# Design review: a minibinder for a GIY-YIG intron endonuclease domain

Target, the GIY-YIG domain of a Suoliviridae intron endonuclease: MEKFKFYYNGQVNLPKHAGIYAIVNILNNKKYVGSTSNLSKRYRQHFNLLVKNKHINIHLQNAYNKYGNSSFEFWILEQCDDIPDTLLLLEQKYIDSDGDYNICKIAGKTTGIKGKAHEITEYQRSKIIEANKNRIWTKEELERRSLLMKNSPLVASQRKPVLQYSTDNKLLNEFDSIMSAARYLKNENARVSIKRCCQRKQKLAYNFKWRYKYDNKNDKQ

Starting binder, 67 residues: SVEEVVKKIAERAVKENLEPQEVIDILFILSDQSGYSIHKVFSLFKKYFDDEEFLKKVKKLIKEELS

This is the structural model for those sequences.
Amino acid sequence: MEKFKFYYNGQVNLPKHAGIYAIVNILNNKKYVGSTSNLSKRYRQHFNLLVKNKHINIHLQNAYNKYGNSSFEFWILEQCDDIPDTLLLLEQKYIDSDGDYNICKIAGKTTGIKGKAHEITEYQRSKIIEANKNRIWTKEELERRSLLMKNSPLVASQRKPVLQYSTDNKLLNEFDSIMSAARYLKNENARVSIKRCCQRKQKLAYNFKWRYKYDNKNDKQ
Amino acid sequence: SVEEVVKKIAERAVKENLEPQEVIDILFILSDQSGYSIHKVFSLFKKYFDDEEFLKKVKKLIKEELS
């Protein structure tokens, strides 16, 4: 599997062959999958749009802006003949398994149109958001994602377990992160207040005390 | 539909003052995703875009990309 960085001033020797590719966020392993008749030209076209904040996939563009160019790679998944039916079939195979930034995985959108959140109507966008909000992860999916996050040195340094205490200082729960604690409360805004409690800038959040499990200055990064 | 997506791209090209190169990059990505040829996608774009000088530049860049 050939992997390429997005070079600002680089002449890059990508194959001019047809094939299946992914644009990969190497920090979280999320991917945008695509097919093309010319891998070299498609690499450049994606980079030109991403660097200018003009990409048509809003999820991919937002991730590029958030994580930066150095966090993204262009991977050649498979080189194949430039046969439209073969390209679409292979692309759909990789989208189904790895298309995190491709929105075609959402119910009712797996046929005909691939991964274009920016071109999707506001109605379709709201349906996609609602479907993702209610997605139920299997135990194996959650465990695999948790293990991957734990074993990444960069992700491990960013993860901070949080303890929930009663007002009487009784330990009630432990969460893997502030995000997990906010999900438990079913309130996205809780993240801010929980963080302020962990930072000792606020005494209580949602009538609980919150502390980082490892309250020291020595990060394992 | 593909045509509705192309209409939105044309509207965006005006609203955000996209360059001809940025337009062709978008149209090629859409061509691959939709299975429509680049020529079909461009013909749809022309239905919703009125600047003939811009369209000449886009057409020239498409030819260069295909060569």
């Amino acid at each position: 599997m050939e992997k390429f960085k997005f070079y600002y001033n680089g002449q890059v020797n990508l194959p001019k062959h047809a094939g299946i590719y992914a644009i990969v966020n190497i920090l979280n392993n999320k991917k945008y999958v695509g097919s093309t008749s010319n891998l070299s030209k498609r690499y450049r076209q994606h980079f030109n749009l991403l660097v200018k904040n003009k990409h048509i996939n809003i999820h991919l563009q937002n991730a590029y802006n958030k994580y930066g160019n150095s966090s993204f790679e262009f991977w050649i998944l498979e080189q194949c003949d430039d046969i439209p039916d073969t390209l679409l079939l292979l692309e759909q195979k990789y989208i189904d398994s790895d298309g995190d930034y491709n929105i075609c995985k959402i119910a009712g959108k797996t046929t005909g149109i691939k991964g274009k959140a920016h071109e999707i109507t506001e109605y379709q966008r709201s349906k996609i958001i609602e479907a993702n909000k209610n997605r139920i992860w299997t135990k194996e999916e959650l465990e695999r994602r948790s293990l991957l996050m734990k074993n990444s040195p960069l992700v491990a340094s960013q993860r901070k377990p949080v303890l929930q205490y009663s007002t009487d200082n009784k330990l009630l729960n432990e969460f893997d992160s502030i995000m997990s604690a906010a999900r438990y409360l079913k309130n996205e805004n809780a993240r801010v207040s929980i963080k302020r409690c962990c930072q000792r800038k606020q005494k209580l959040a949602y009538n609980f005390k919150w502390r980082y499990k490892y309250d020291n200055k020595n990060d394992k990064q | 539909s593909v045509e509705e997506v192309v209409k939105k791209i044309a509207e965006r090209a005006v609203k955000e003052n996209l360059e001809p190169q940025e337009v062709i990059d978008i149209l090629f990505i859409l061509s691959d995703q939709s299975g429509y040829s680049i020529h079909k996608v461009f013909s749809l774009f022309k239905k919703y875009f009125d600047d003939e000088e811009f369209l000449k530049k886009v057409k020239k860049l498409i030819k260069e990309e295909l060569s």

The site centers on a target helix bearing Lys41, Arg42, Arg44, Gln45, His46, Asn48, Leu49 and Lys52, followed by a loop containing Lys54 and Ile56. The binder's second helix lies along this positively charged surface, with its first and fourth helices contributing at the edges. All structures and changes in binding described here are computed, and none has been measured in the lab.

## 1. Ile29Arg and Ser67Leu

Applied to the starting binder, Ile29Arg with Ser67Leu is predicted to be strongly detrimental to binding. Binder Ile29, in helix 2, rests against target His46 and Ile56, while the terminal Ser67 only grazes target Lys41. The candidate has no reliable bound pose. Arginine may suit this partly hydrophobic spot poorly, though the two substitutions cannot be separated.

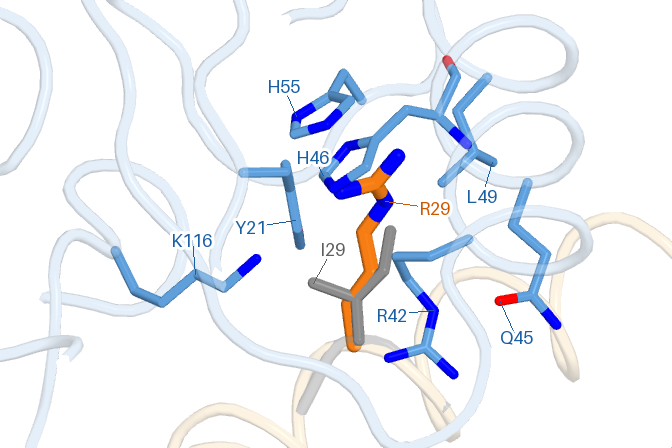
Ile29Arg laid onto the earlier pose near target Arg42, Gln45 and His46, with the old side chain gray, the new one orange and target residues blue. These views use one predicted model apiece and draw its polar contacts as dashes; the text goes by what most predictions agree on, which may be fewer bonds.

## 2. Ile29Met and Glu64Asn

What the Ile29Met and Glu64Asn variant does to predicted binding is reduce it sharply. Again no dependable pose emerges. Binder Glu64, in helix 4, has no stable target contact to lose, so suspicion falls on position 29. Methionine is hydrophobic but longer and more flexible than isoleucine, suggesting that shape matters here.

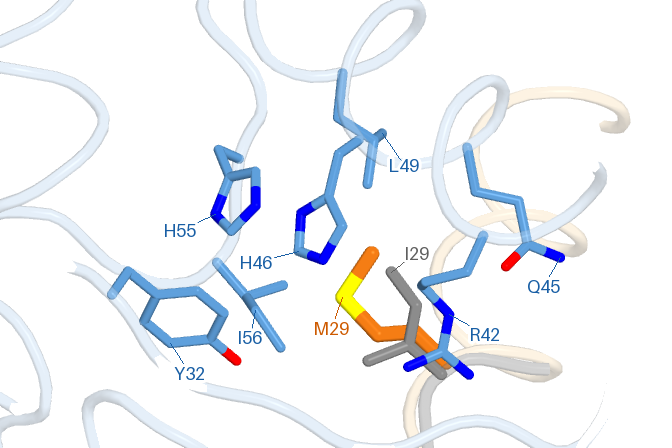
Ile29Met among target Gln45, His46, Leu49 and Ile56.

## 3. Asp32Met and Leu55Lys

Consider Asp32Met with Leu55Lys, which greatly worsens modelled binding. Binder Asp32, in helix 2, forms a salt bridge with target Arg42 and a hydrogen bond to target Thr36. Methionine cannot replace that chemistry, and the pose becomes uncertain. Binder Leu55 makes no consistent target contact, but lysine there could disturb helix 4.

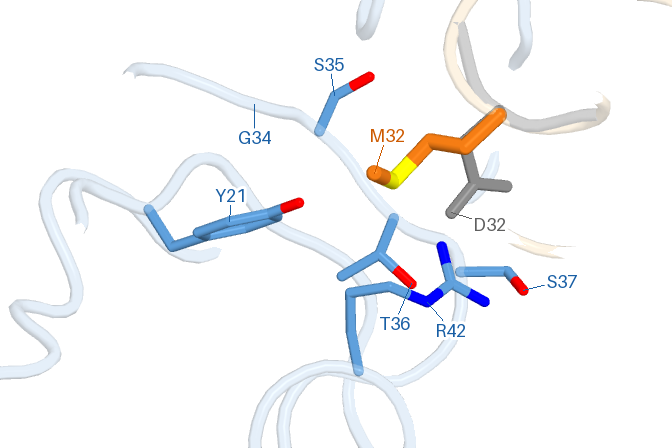
Asp32Met laid onto the earlier pose beside target Thr36 and Arg42.

## 4. Arg12Trp and Phe28Trp

For Arg12Trp with Phe28Trp, the prediction is highly unfavorable. Binder Arg12 reaches from helix 1 to hydrogen-bond with the backbone of target Lys54, and binder Phe28 leans on target Gln45. With both replaced, the binder finds no convincing placement. Either bulky indole, or the loss of arginine's hydrogen bond, could be responsible.

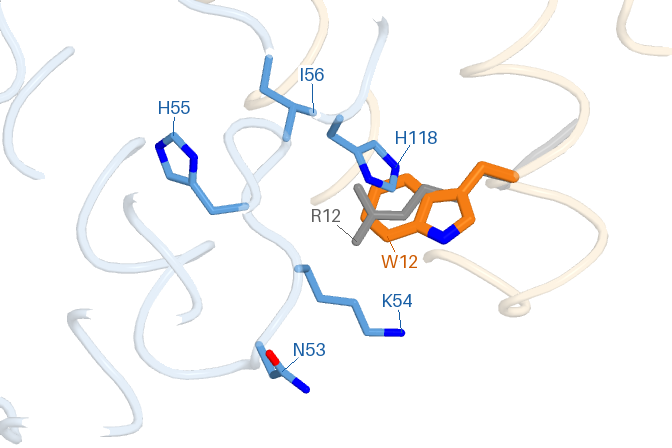
Arg12Trp laid onto the earlier pose near target Asn53, Lys54 and His55.

## 5. Asp32Met and Tyr36Glu

Together, Asp32Met and Tyr36Glu are predicted to harm binding severely. Binder Tyr36, a loop residue, has no lasting target contact beforehand, and the candidate cannot be placed with confidence. Methionine at 32 has now fared badly with two different partners, which points toward a need for polarity beside target Arg42.

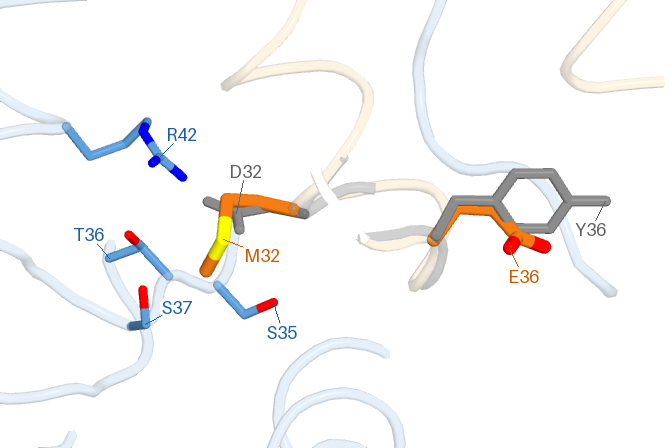
Asp32Met and Tyr36Glu laid onto the earlier pose, with target Ser35, Thr36, Ser37 and Arg42.

## 6. Glu16Leu and Asp32Glu

The effect of Glu16Leu with Asp32Glu is to reduce computed binding. Binder position 16 loses a marginal contact with target Lys54. Glu32 keeps the salt bridge to target Arg42, but trades target Thr36 for hydrogen bonds to Tyr21 and the Ser35 backbone, and approaches the like-charged target Glu91. The pose shifts, and binder Arg12 loses its backbone hydrogen bond. The longer acid may simply reach too far.

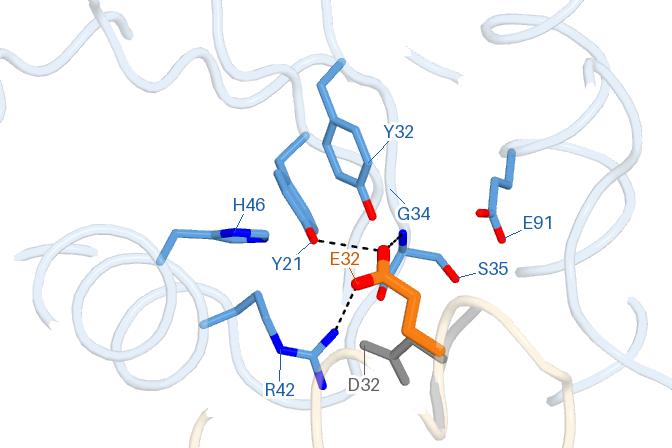
Asp32Glu with the old binder laid onto the new pose, near target Tyr21, Ser35, Arg42 and Glu91.

## 7. Leu18Gln and Asp25Ser

Take Leu18Gln with Asp25Ser, which tends to weaken predicted binding. Binder loop position 18 still meets target Lys54. In helix 2, Ser25 stays against target Gln45 and Leu49 but lacks aspartate's hydrogen bond to Asn48. As the binder moves, its Arg12 hydrogen bond and Phe28 packing also go. Losing an acid on this basic surface plausibly contributes.

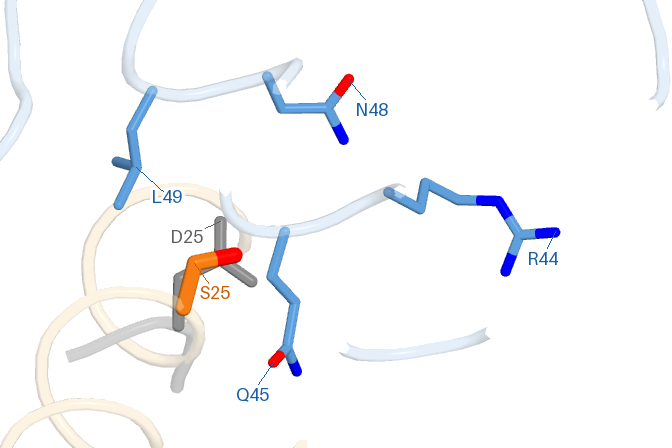
Asp25Ser beside target Arg44, Gln45, Asn48 and Leu49.

## 8. Ser34Ala

For Ser34Ala, the computed verdict is favorable. Binder Ser34, at the end of helix 2, has no regular target contact, and alanine merely brushes target Gln124. That hardly explains the gain, although alanine's stronger helix preference may steady the binding helix. This candidate becomes the current lead.

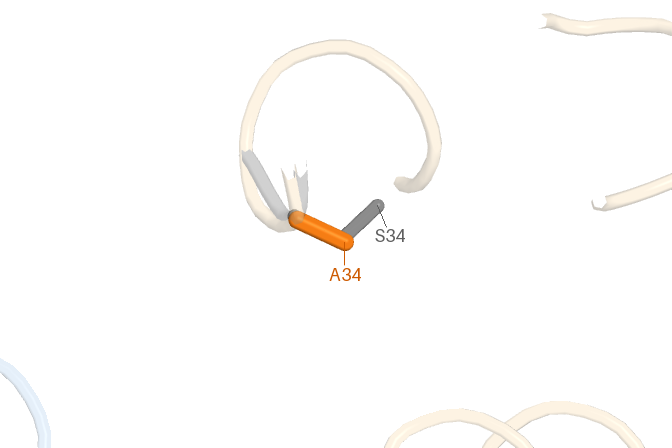
Ser34Ala with the old binder laid onto the new pose, and no target residue near enough to draw.

## 9. Ile26Val and Gln33Glu

Applied to the current lead, Ile26Val with Gln33Glu is expected to be very detrimental to binding. Binder Val26 retains isoleucine's packing against target Leu49 and Ile56. Binder Glu33 hydrogen-bonds to target Tyr32, which glutamine only skims in the lead. The pose shifts, but these contacts do not account for the drop. Neither substitution is kept.

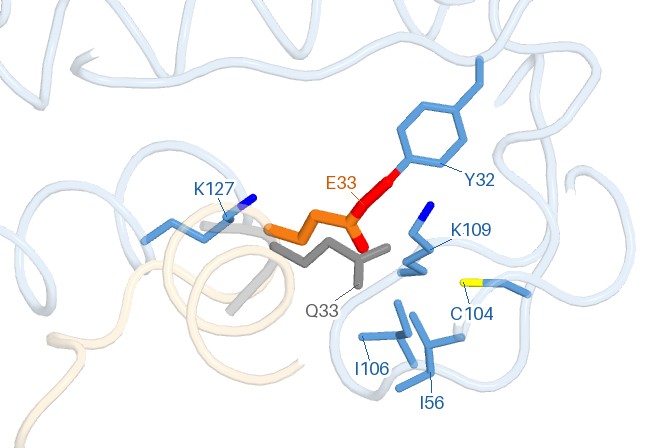
Gln33Glu near target Tyr32, Ile56 and Lys109.

## 10. Leu18Phe and Gln33Glu

What Leu18Phe with Gln33Glu does to modelled binding is improve it. Binder Phe18 lies against target Lys54, perhaps covering its aliphatic stem better than leucine. Glu33 hydrogen-bonds to target Tyr32, and its backbone pairs with that of target Lys109. In the shifted pose, binder Arg12 gains the target Asn53 backbone and Ile29 reaches target Arg42, while Phe28 leaves target Gln45. Both substitutions enter the current lead, with the credit undivided.

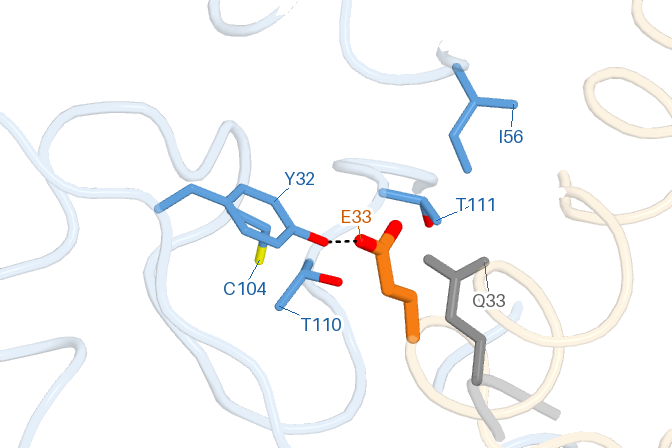
Gln33Glu near target Tyr32, Ile56, Thr110 and Thr111.

## 11. Ile26Val and Lys40Glu

Consider Ile26Val with Lys40Glu, which strengthens predicted binding. Binder Val26 preserves the contacts with target Leu49 and Ile56. In helix 3, binder Glu40 makes faint contact with target Tyr123, where lysine had no steady partner. The charge reversal may complement this basic target. Both are carried forward. Val26 and Glu33, so costly together in candidate 9, now coexist, so their effect appears to depend on context.

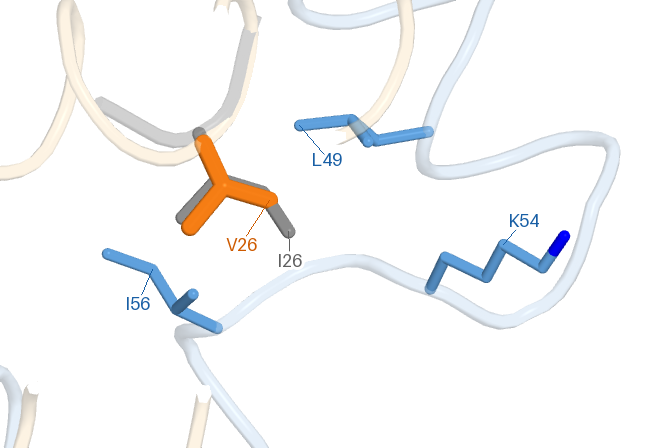
Ile26Val beside target Leu49, Lys54 and Ile56.

## 12. Glu22Lys and Glu33Val

The forecast for Glu22Lys with Glu33Val is deeply unfavorable. In the current lead, binder Glu22 forms salt bridges with target Lys52 and Lys54, and Glu33 hydrogen-bonds to target Tyr32. The candidate has no trustworthy pose. Lysine facing two lysines probably brings repulsion, while valine's side chain cannot hydrogen-bond.

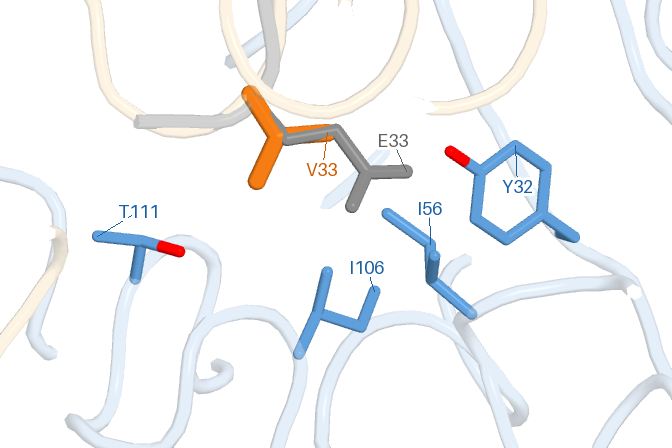
Glu33Val laid onto the earlier pose near target Tyr32, Ile56 and Ile106.

## 13. Phe18Leu and Ile29Leu

In this binder, Phe18Leu with Ile29Leu is predicted to damage binding badly. Binder Phe18 covers target Lys54, and Ile29 nestles against target Arg42, Gln45 and His46. After substitution, no well-defined complex is found. Earlier leads bind in the model with Leu18, so isoleucine's branching at 29 may be the greater loss, though this remains unisolated.

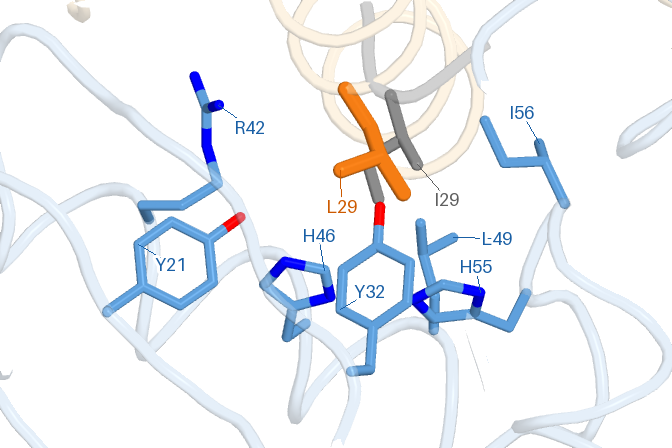
Ile29Leu among target Arg42, His46, Leu49 and Ile56.

## 14. Lys59Glu

What Lys59Glu does to computed binding is essentially nothing. Neither side chain at this position in binder helix 4 engages the target consistently, so added negative charge does not seem to help everywhere. The current lead stands.

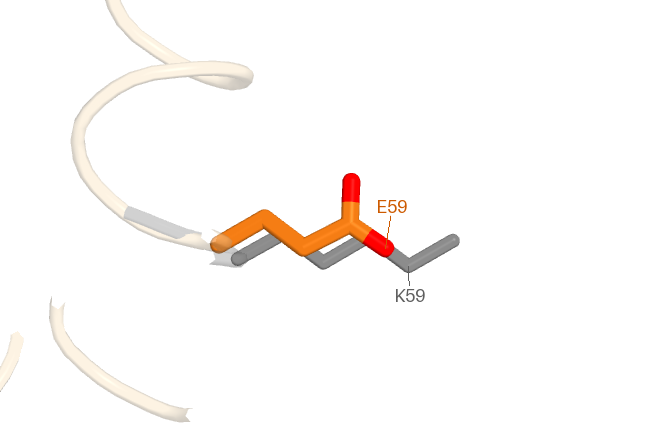
Lys59Glu, with no target residue close enough to draw.

## 15. Asp32Ser and Glu33Arg

Take Asp32Ser with Glu33Arg, which tends to improve predicted binding. Binder Ser32 exchanges the salt bridge with target Arg42 for a hydrogen bond. Arg33 gives up the hydrogen bond to target Tyr32 and only lightly contacts Tyr32, Ala107, Gly108 and Thr110. Binder Arg12 regains the target Lys54 backbone. The local contacts look no stronger, so better overall seating may be responsible. Both substitutions are kept.

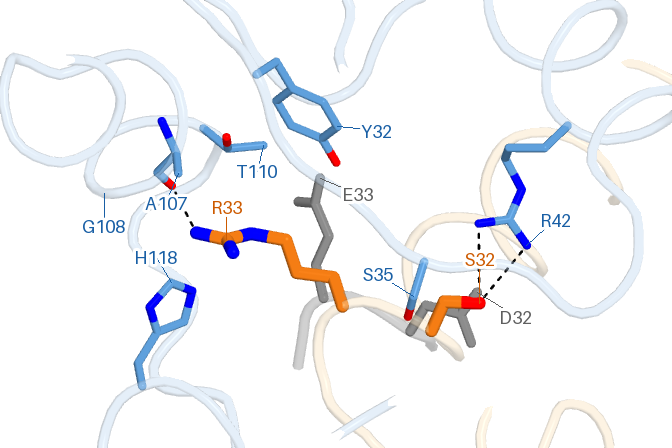
Asp32Ser and Glu33Arg near target Tyr32, Arg42, Ala107, Gly108 and Thr110.

## What this target wants

Candidate 15 is the best design overall, with a confidently modelled interface and far better predicted binding than the start. It carries Leu18Phe, Ile26Val, Asp32Ser, Gln33Arg, Ser34Ala and Lys40Glu.

Final binder: SVEEVVKKIAERAVKENFEPQEVIDVLFILSSRAGYSIHEVFSLFKKYFDDEEFLKKVKKLIKEELS

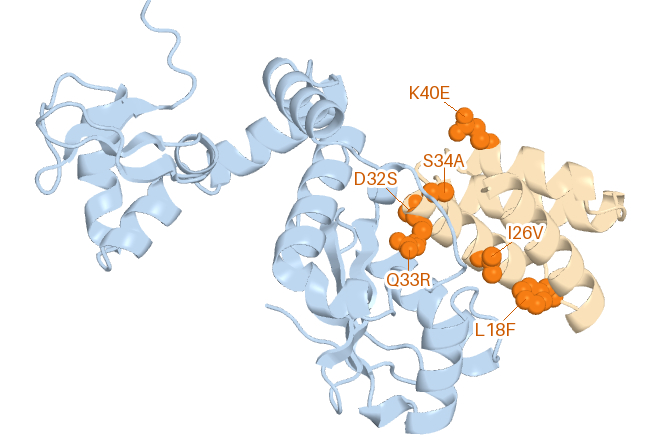
The whole final complex, with the target pale blue, the binder pale orange and side chains changed from the start as orange spheres.

The predictions favor acids placed directly against the target's basic residues: binder Glu22 at target Lys52 and Lys54, and binder Asp25 and Glu65 at target Arg44. Binder Arg12 supplies hydrogen bonds to the target backbone from Asn53 to His55, with Phe18 packing on target Lys54.

At the center, they favor branched hydrophobic side chains: valine or isoleucine at binder 26 against target Leu49 and Ile56, and isoleucine at 29 against target Arg42, Gln45 and His46. Binder 32 appears to need a short polar group facing target Arg42, whereas 33 accepts long polar residues of either charge. Alanine is favored at 34, where the final binder's backbone hydrogen-bonds to that of target Lys116.

The predictions discourage replacing binder Ile29, lengthening residue 32, removing the acids at 22 or 25, and placing tryptophans at 12 and 28. Only Ser34Ala is a predicted gain in isolation, so these other preferences are inferred from pairs and may depend on the surrounding sequence.